A minibinder against a Pseudomonas GGDEF domain-containing protein

The surface this binder covers consists of a helix near the start of the target chain, the leucine-bearing loop after it, and part of a later, more polar helix. The target is a GGDEF domain-containing protein from Pseudomonas, and the binder has 68 residues. Every structure and effect described here is computed by prediction, not measured.

Target sequence: MPGVANDVTERQLAAHAAEHMAVTDLLTGVGNRRGLMKRLDQSMRIVESDPGYSCGLVMLDLDRFKQANDTYGHAVGDKVLQHVASLLTELGRQSDYVARLGGDEFVVLLEGTARREGIERVLDRFLQRVNEPIRIESGVEVSIGASLGVAILNRHAQSAEDLLQRADSAMYQAKHSGRNCYRFHNG

Starting binder: DDDDDDDDDDESEEERFIRRNRDQFNRIFDQMIREYEAENGPDDEAEEILRRIFPKYQKAAFEARRSQ

In silico complex, binder last:
Amino acid sequence: MPGVANDVTERQLAAHAAEHMAVTDLLTGVGNRRGLMKRLDQSMRIVESDPGYSCGLVMLDLDRFKQANDTYGHAVGDKVLQHVASLLTELGRQSDYVARLGGDEFVVLLEGTARREGIERVLDRFLQRVNEPIRIESGVEVSIGASLGVAILNRHAQSAEDLLQRADSAMYQAKHSGRNCYRFHNG
Amino acid sequence: DDDDDDDDDDESEEERFIRRNRDQFNRIFDQMIREYEAENGPDDEAEEILRRIFPKYQKAAFEARRSQ
Repeated sequence: MPGVANDVTERQLAAHAAEHMAVTDLLTGVGNRRGLMKRLDQSMRIVESDPGYSCGLVMLDLDRFKQANDTYGHAVGDKVLQHVASLLTELGRQSDYVARLGGDEFVVLLEGTARREGIERVLDRFLQRVNEPIRIESGVEVSIGASLGVAILNRHAQSAEDLLQRADSAMYQAKHSGRNCYRFHNG
Repeated sequence: DDDDDDDDDDESEEERFIRRNRDQFNRIFDQMIREYEAENGPDDEAEEILRRIFPKYQKAAFEARRSQ
């Protein structure tokens, strides 16, 4: 029978699990919007205290994801999202942060003193990898692209929401300039 | 044994979601254990206890998926 120690451990595990769910996208295992905003607040405080510190905030959505869902069903779409999340995590460093905001939208925070050229190398590799056909366990192969927008977090950033809006604007430009590419907000 | 034919052939949407994402849920389970023990030290009973409460997480993930 459970004792007092088991009841305390279960309550602590339930609280830990609730905290995990509050900041995690359970389909993909990366962060959710709440986790992203928490991490951005932390990064903004670092930027305020260290003039040489900057981050690249990357917002992206997947080209033709709705078509993949419509053609192959949501189970395949879920596998595509899990694959993309794994790619983003693999291509980033331990200090980087990946989140999914919902649907096919992801955000990556490339932490540290990331220069434009370094960000471009990561994004070029991501585009190369995401353009490879994705093999689903059923034998189905799915092809997608991604449209990405980049905004730089430095000491001039006004808020996390403003930074996200800038990245979103750049992503919109990528989508409407031909998709499967990236754009930087405002250079 | 005369099965209720509805059970296996009429898998619920939630059951299907959980089964199709078994590997991801296993990874989340393991990550939760690692994070818990990193904060609280090794706990021989944590895995068994998390296994009892983890279905609530799987259900919550299913419900969040449907709401989006």

The starting design, which serves as the first lead, meets the target through its second helix (including R20, Q24, I28, M32 and Y36) and its third (including I49, I53, Y57 and R65). Mutations always refer to the binder, and target residues are labelled as such.

Step 1, Q31->Y with Q68->K, is flagged for a predicted loss of affinity. Q31 only grazes target H20, and the terminal Q68 grazes target R100 and G103. The variant cannot be placed reliably on the target, which such marginal contacts do not explain.

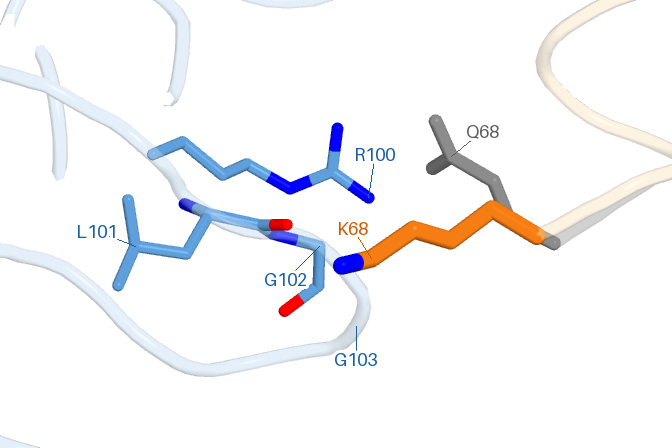
Q68->K near target R100 and G103, laid onto the earlier pose, with the old side chain gray, the new one orange and target residues blue. Each close-up shows one of several predicted models, with close polar atoms joined by dashes; a bond that most other predictions lack is treated as absent in the text.

Against the current lead, M32->F, E35->M, R52->M and I53->K are predicted to bind more weakly, and their placement is uncertain. In the lead, M32 rests on target A17 and H20, with E35 nearby, and I53 on target A14. Methionine cannot keep the salt bridge from R52 to target E10, and lysine may bring charge into a nonpolar contact.

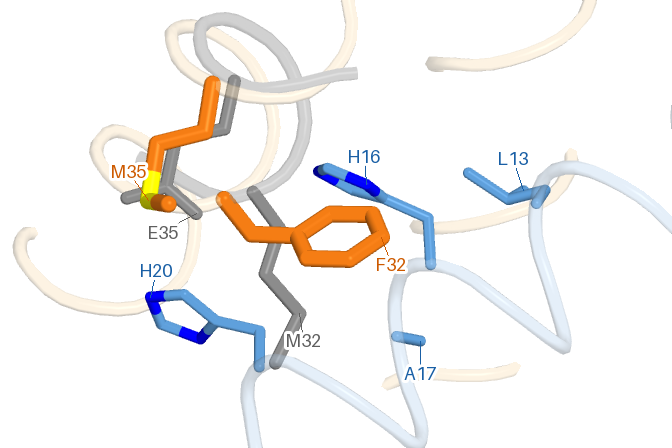
M32->F and E35->M beside target H16, A17 and H20.

Predicted binding by the E39->K, I49->V variant surpasses that of the lead, and both mutations are carried forward. V49 covers target T9, E10 and L13 as isoleucine did, while position 39 shifts from brushing target H16 to brushing target E19. Lysine may suit that acidic neighbour, but the contacts offer no firm explanation.

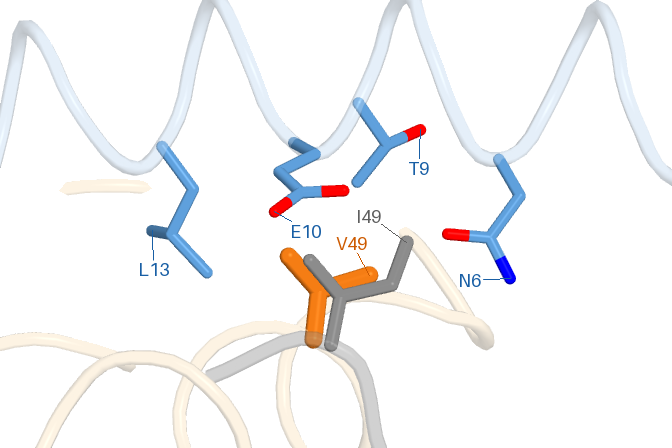
I49->V against target T9, E10 and L13.

In step 4, F17->S with Y57->F signals a large loss of predicted affinity, with no dependable binding geometry. F17 lies against target L27, and Y57 against target M21. Serine removes a nonpolar ring and phenylalanine a hydroxyl, and either could matter.

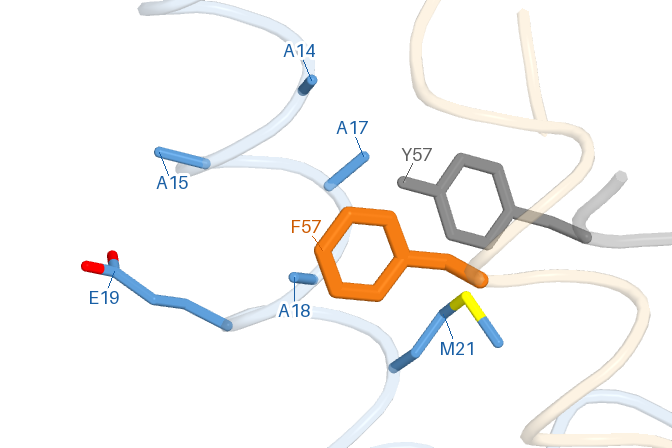
Y57->F near target A17, A18 and M21, laid onto the earlier pose.

Relative to the lead, F17->Y, K39->Y, E45->L and Y57->F are expected to bind far more weakly. The lead's E45 touches target N6, a polar partner that leucine may suit poorly. The ring at 17 is kept this time, yet the pose is again unresolved, which casts some suspicion on the shared Y57->F.

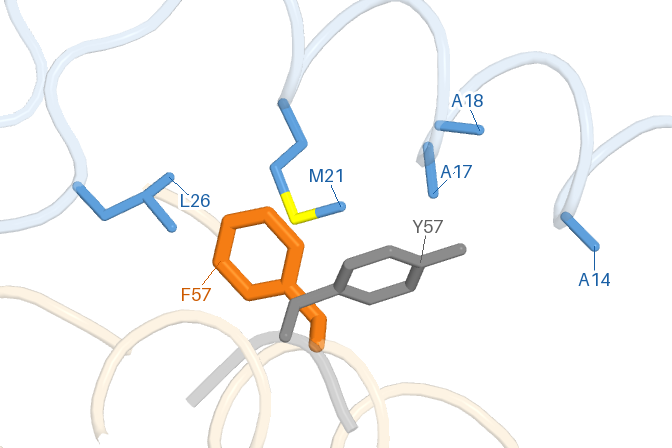
Y57->F beside target A17, A18 and M21.

Modelled binding with R20->E, M32->Q, Y36->E and A61->R falls far behind the lead, and no arrangement is trustworthy. R20 contacts target A75 and K79, Y36 covers target L13 and H16, and A61 meets target L26. Together with M32, these packing positions all become polar or change charge, plausibly disrupting several patches at once.

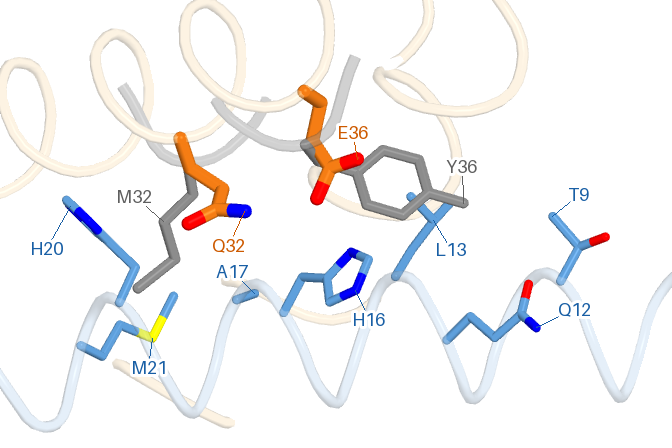
Y36->E and M32->Q along target L13, H16, A17 and H20.

Step 7 combines R16->E, Q31->S, A46->Q and R65->L, and the prediction is a steep drop in affinity without a settled pose. The first three positions touch the target faintly or not at all. R65 forms a salt bridge with target D78, so losing its charge is a plausible cause.

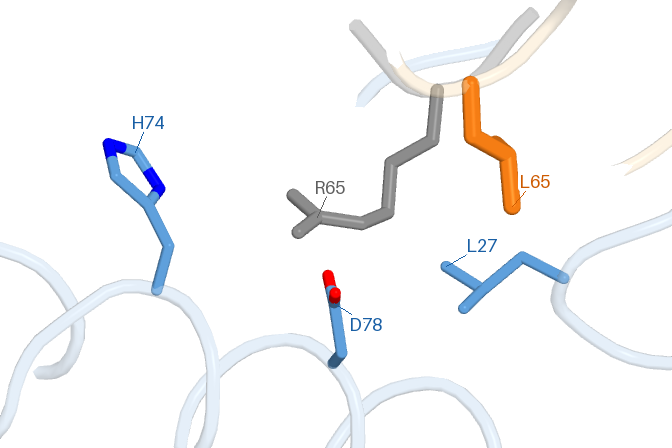
R65->L near target H74 and D78.

Compared with the lead, M32->R, E45->I, R52->L and Y57->F give much weaker predicted binding and an undetermined position on the target. Leucine cannot reproduce the bonds from R52 to target N6 and E10, and arginine puts charge where M32 met target A17. With Y57 also altered, the cause cannot be singled out.

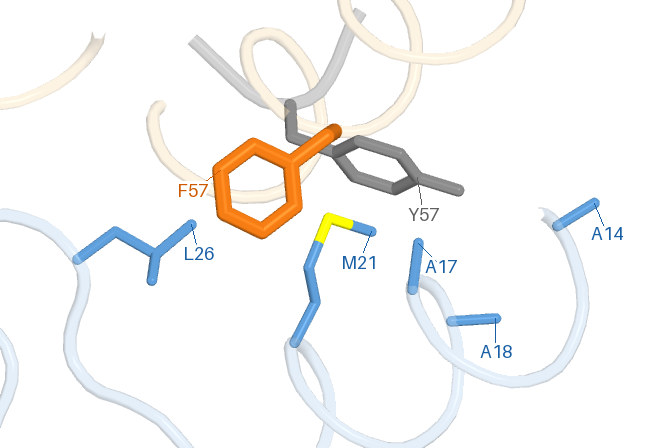
Y57->F with target A14, A17, A18 and M21.

Computed binding by the I28->K, M32->L, E35->Q, K39->G variant trails the lead by a wide margin, and its pose is unreliable. I28 sits against target G29, where lysine may be hard to accommodate. Leucine is also branched where M32 is flexible, and glycine could loosen the binder's second helix.

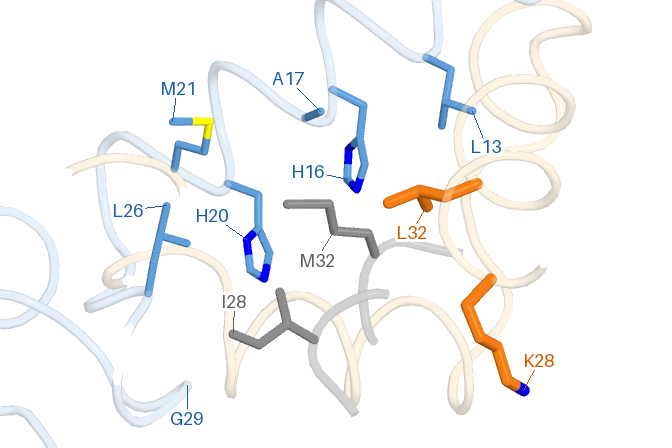
M32->L and I28->K near target A17, H20 and G29, laid onto the earlier pose.

Step 10, F17->L, D43->S, E45->D and I53->W, points to a loss of predicted affinity. L17 still meets target L27, but S43 gives up a hydrogen bond to target T9, and D45 no longer holds target N6. W53 keeps target A14 but loses L13. Binder Y36 also loses its hydrogen bond to target Q12, suggesting a looser fit along this helix.

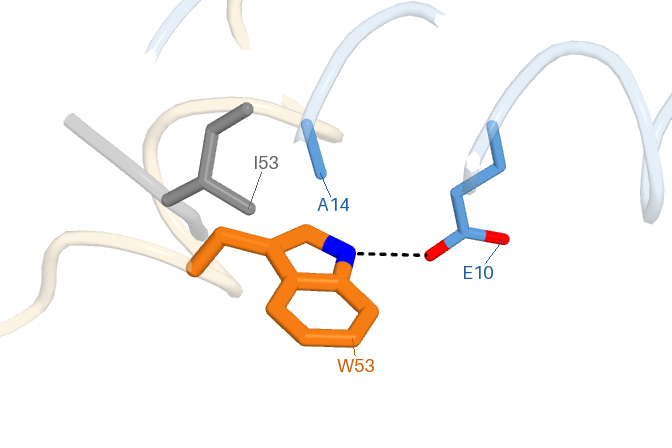
I53->W beside target E10 and A14, with the old binder laid onto the new pose.

Set against the lead, F17->Y, N40->H, D43->T and Y57->L are predicted to be far weaker, with no convincing complex. N40 has no steady partner, whereas D43 bonds to target T9. Leucine takes the aromatic ring away from target M21, and tyrosine adds a polar group near target L27; either may contribute.

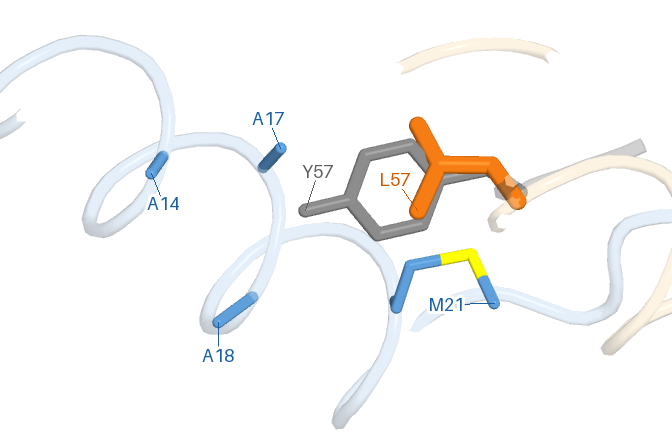
Y57->L near target A17, A18 and M21.

Expected binding with M32->N, E35->A, V49->N and Y57->H lags far behind the lead, and placement is doubtful. Smaller or more polar side chains replace those covering target L13, A17 and M21, probably a poor match for that nonpolar stripe.

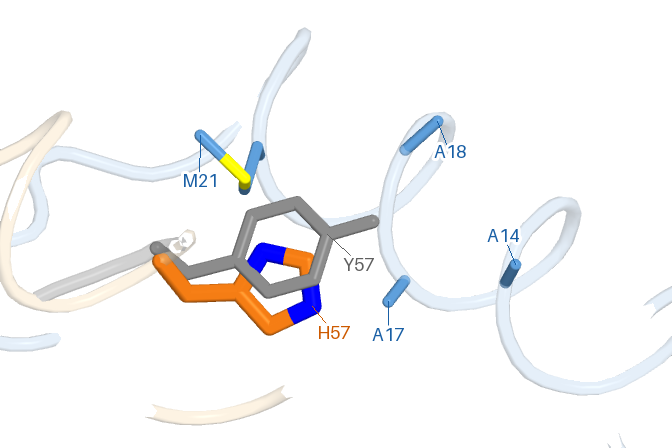
Y57->H near target A17 and M21, laid onto the earlier pose.

Step 13, Q24->W, M32->Q, A46->Y and R65->N, is flagged for a large predicted loss and yields no reliable pose. Q24 hydrogen-bonds to the backbone of target T28, and A46 lies close to target T9 and L13. Large rings may crowd both sites, while the M32 packing and R65 salt bridge are also at stake.

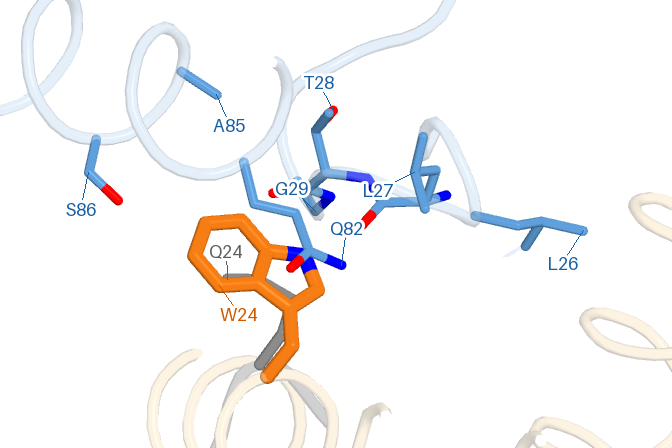
Q24->W beside target L27, T28 and Q82.

Against the lead, I28->V, Q31->N, Q58->V and A61->H give far stronger predicted binding, and all four are carried forward. V28 exchanges target G29 for M21 and L26. V58, replacing a glutamine with no steady partner, also meets target L26, as do H61 and now F25, while N31 merely brushes target H20. Enclosing that leucine plausibly outweighs the lost hydrogen bonds to target T9 and Q12, although no single mutation can be credited.

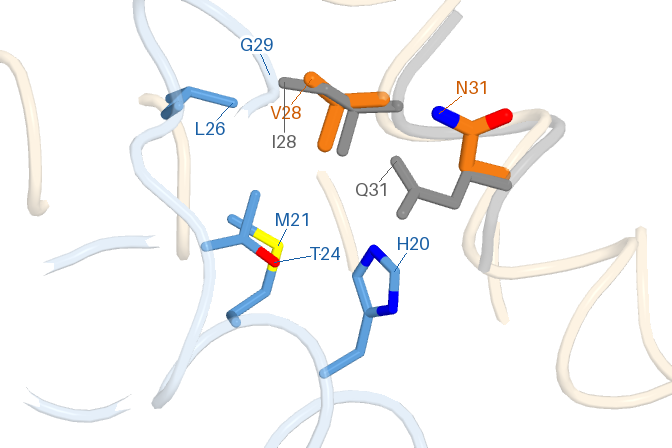
I28->V and Q31->N near target H20, M21 and L26.

Predicted binding by the Y57->L, F62->W variant falls well short of the new lead. Y57 now spans target A17, A18 and M21 and hydrogen-bonds to the A18 backbone. Leucine loses A18 altogether, and binder V28 and F54 lose target M21. Position 62 has no steady contact in either form, so the tyrosine is the likelier cause, consistent with every earlier replacement of it.

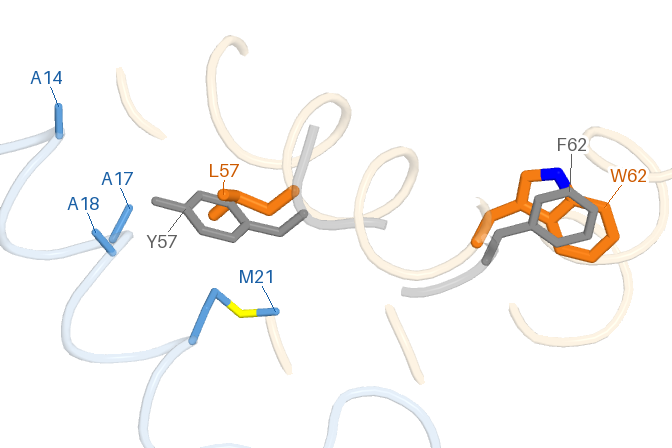
Y57->L, from the variant also carrying F62->W, against target A17, A18 and M21.

In step 16, Q24->Y, F25->I, E35->D and I53->V signal a large fall in computed affinity. Y24 bonds to target S86 but abandons L27 and T28, while I25 stays on target L26. The shorter D35 loses a hydrogen bond to target H20, V53 only skims target A14, and Y57 loses its backbone bond. The damage appears to be distributed.

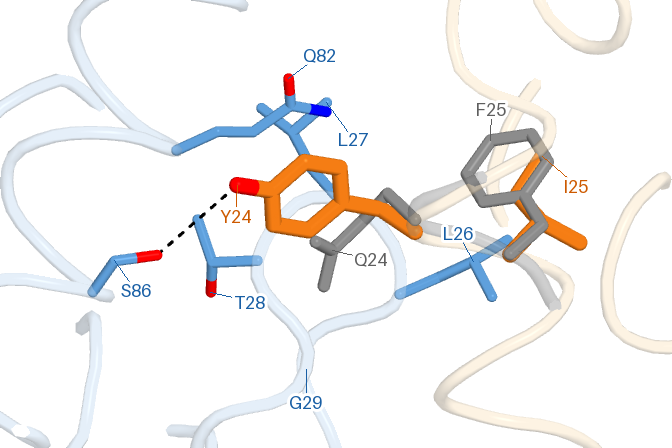
Q24->Y and F25->I around target L26, T28, Q82 and S86.

Relative to the lead, Q24->V with A46->E is predicted to be about equivalent, and the lead is retained. V24 still touches target T28 and Q82 without the hydrogen bond, and E46 meets target L13 as alanine did. That bond thus seems dispensable, and bulk may better explain the losses with tryptophan and tyrosine at 24.

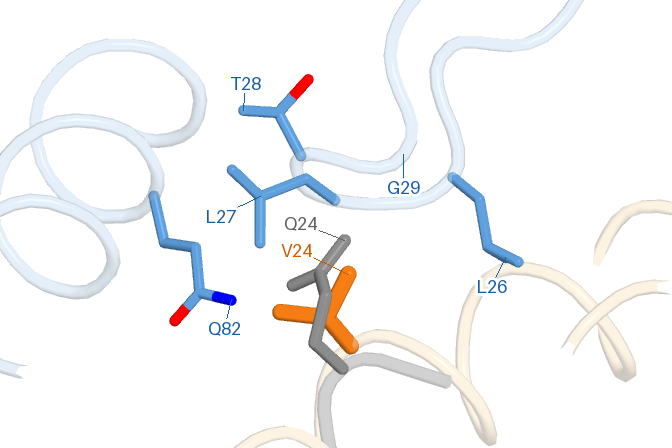
Q24->V beside target L27, T28 and Q82.

Modelled binding with N21->Q and E35->K is far below that of the lead, with no dependable pose. N21 hydrogen-bonds to target Q82, and E35 contacts target H16 and bonds to H20. Lengthening the first side chain or reversing the charge of the second could upset these pairings.

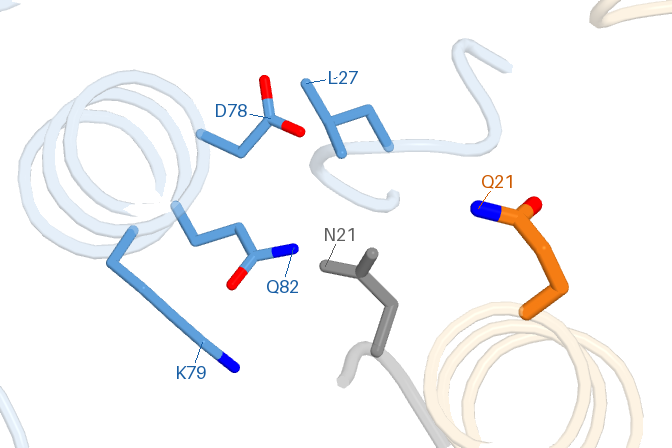
N21->Q near target K79 and Q82, laid onto the earlier pose.

The best design overall comes from step 14 and carries I28->V, Q31->N, E39->K, I49->V, Q58->V and A61->H. Its interface is modelled with confidence, and its predicted binding is far stronger than at the start.

Final binder: DDDDDDDDDDESEEERFIRRNRDQFNRVFDNMIREYEAKNGPDDEAEEVLRRIFPKYVKAHFEARRSQ

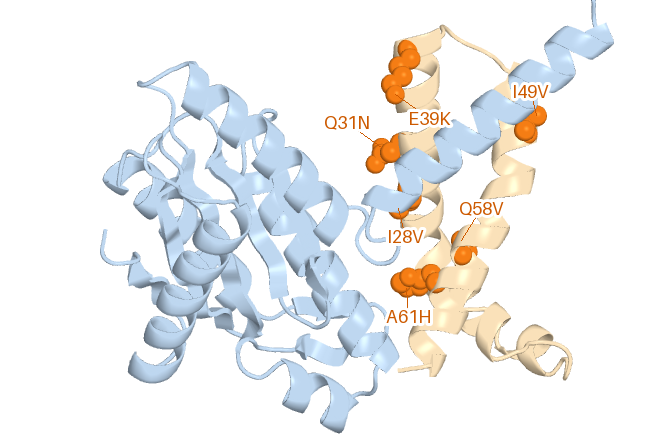
The final complex, with the target pale blue, the binder pale orange and the side chains that differ from the start as orange spheres.

The predictions favor a largely nonpolar centre around target M21 and L26, supplied by binder F25, V28, F54, V58 and H61. Along the target helix from L13 to M21, they favor tyrosine at 57, methionine at 32, and packing from Y36, V49, L50 and I53. At the edges they favor complementary polar groups: R52 for target E10, R65 for target D78, E35 for target H20 and N21 for target Q82. They weigh against replacing Y57 or M32, putting large rings at 24, adding charge at 28 or 53, and removing the salt bridges. Since every step changes several residues, these preferences remain inferences from combinations.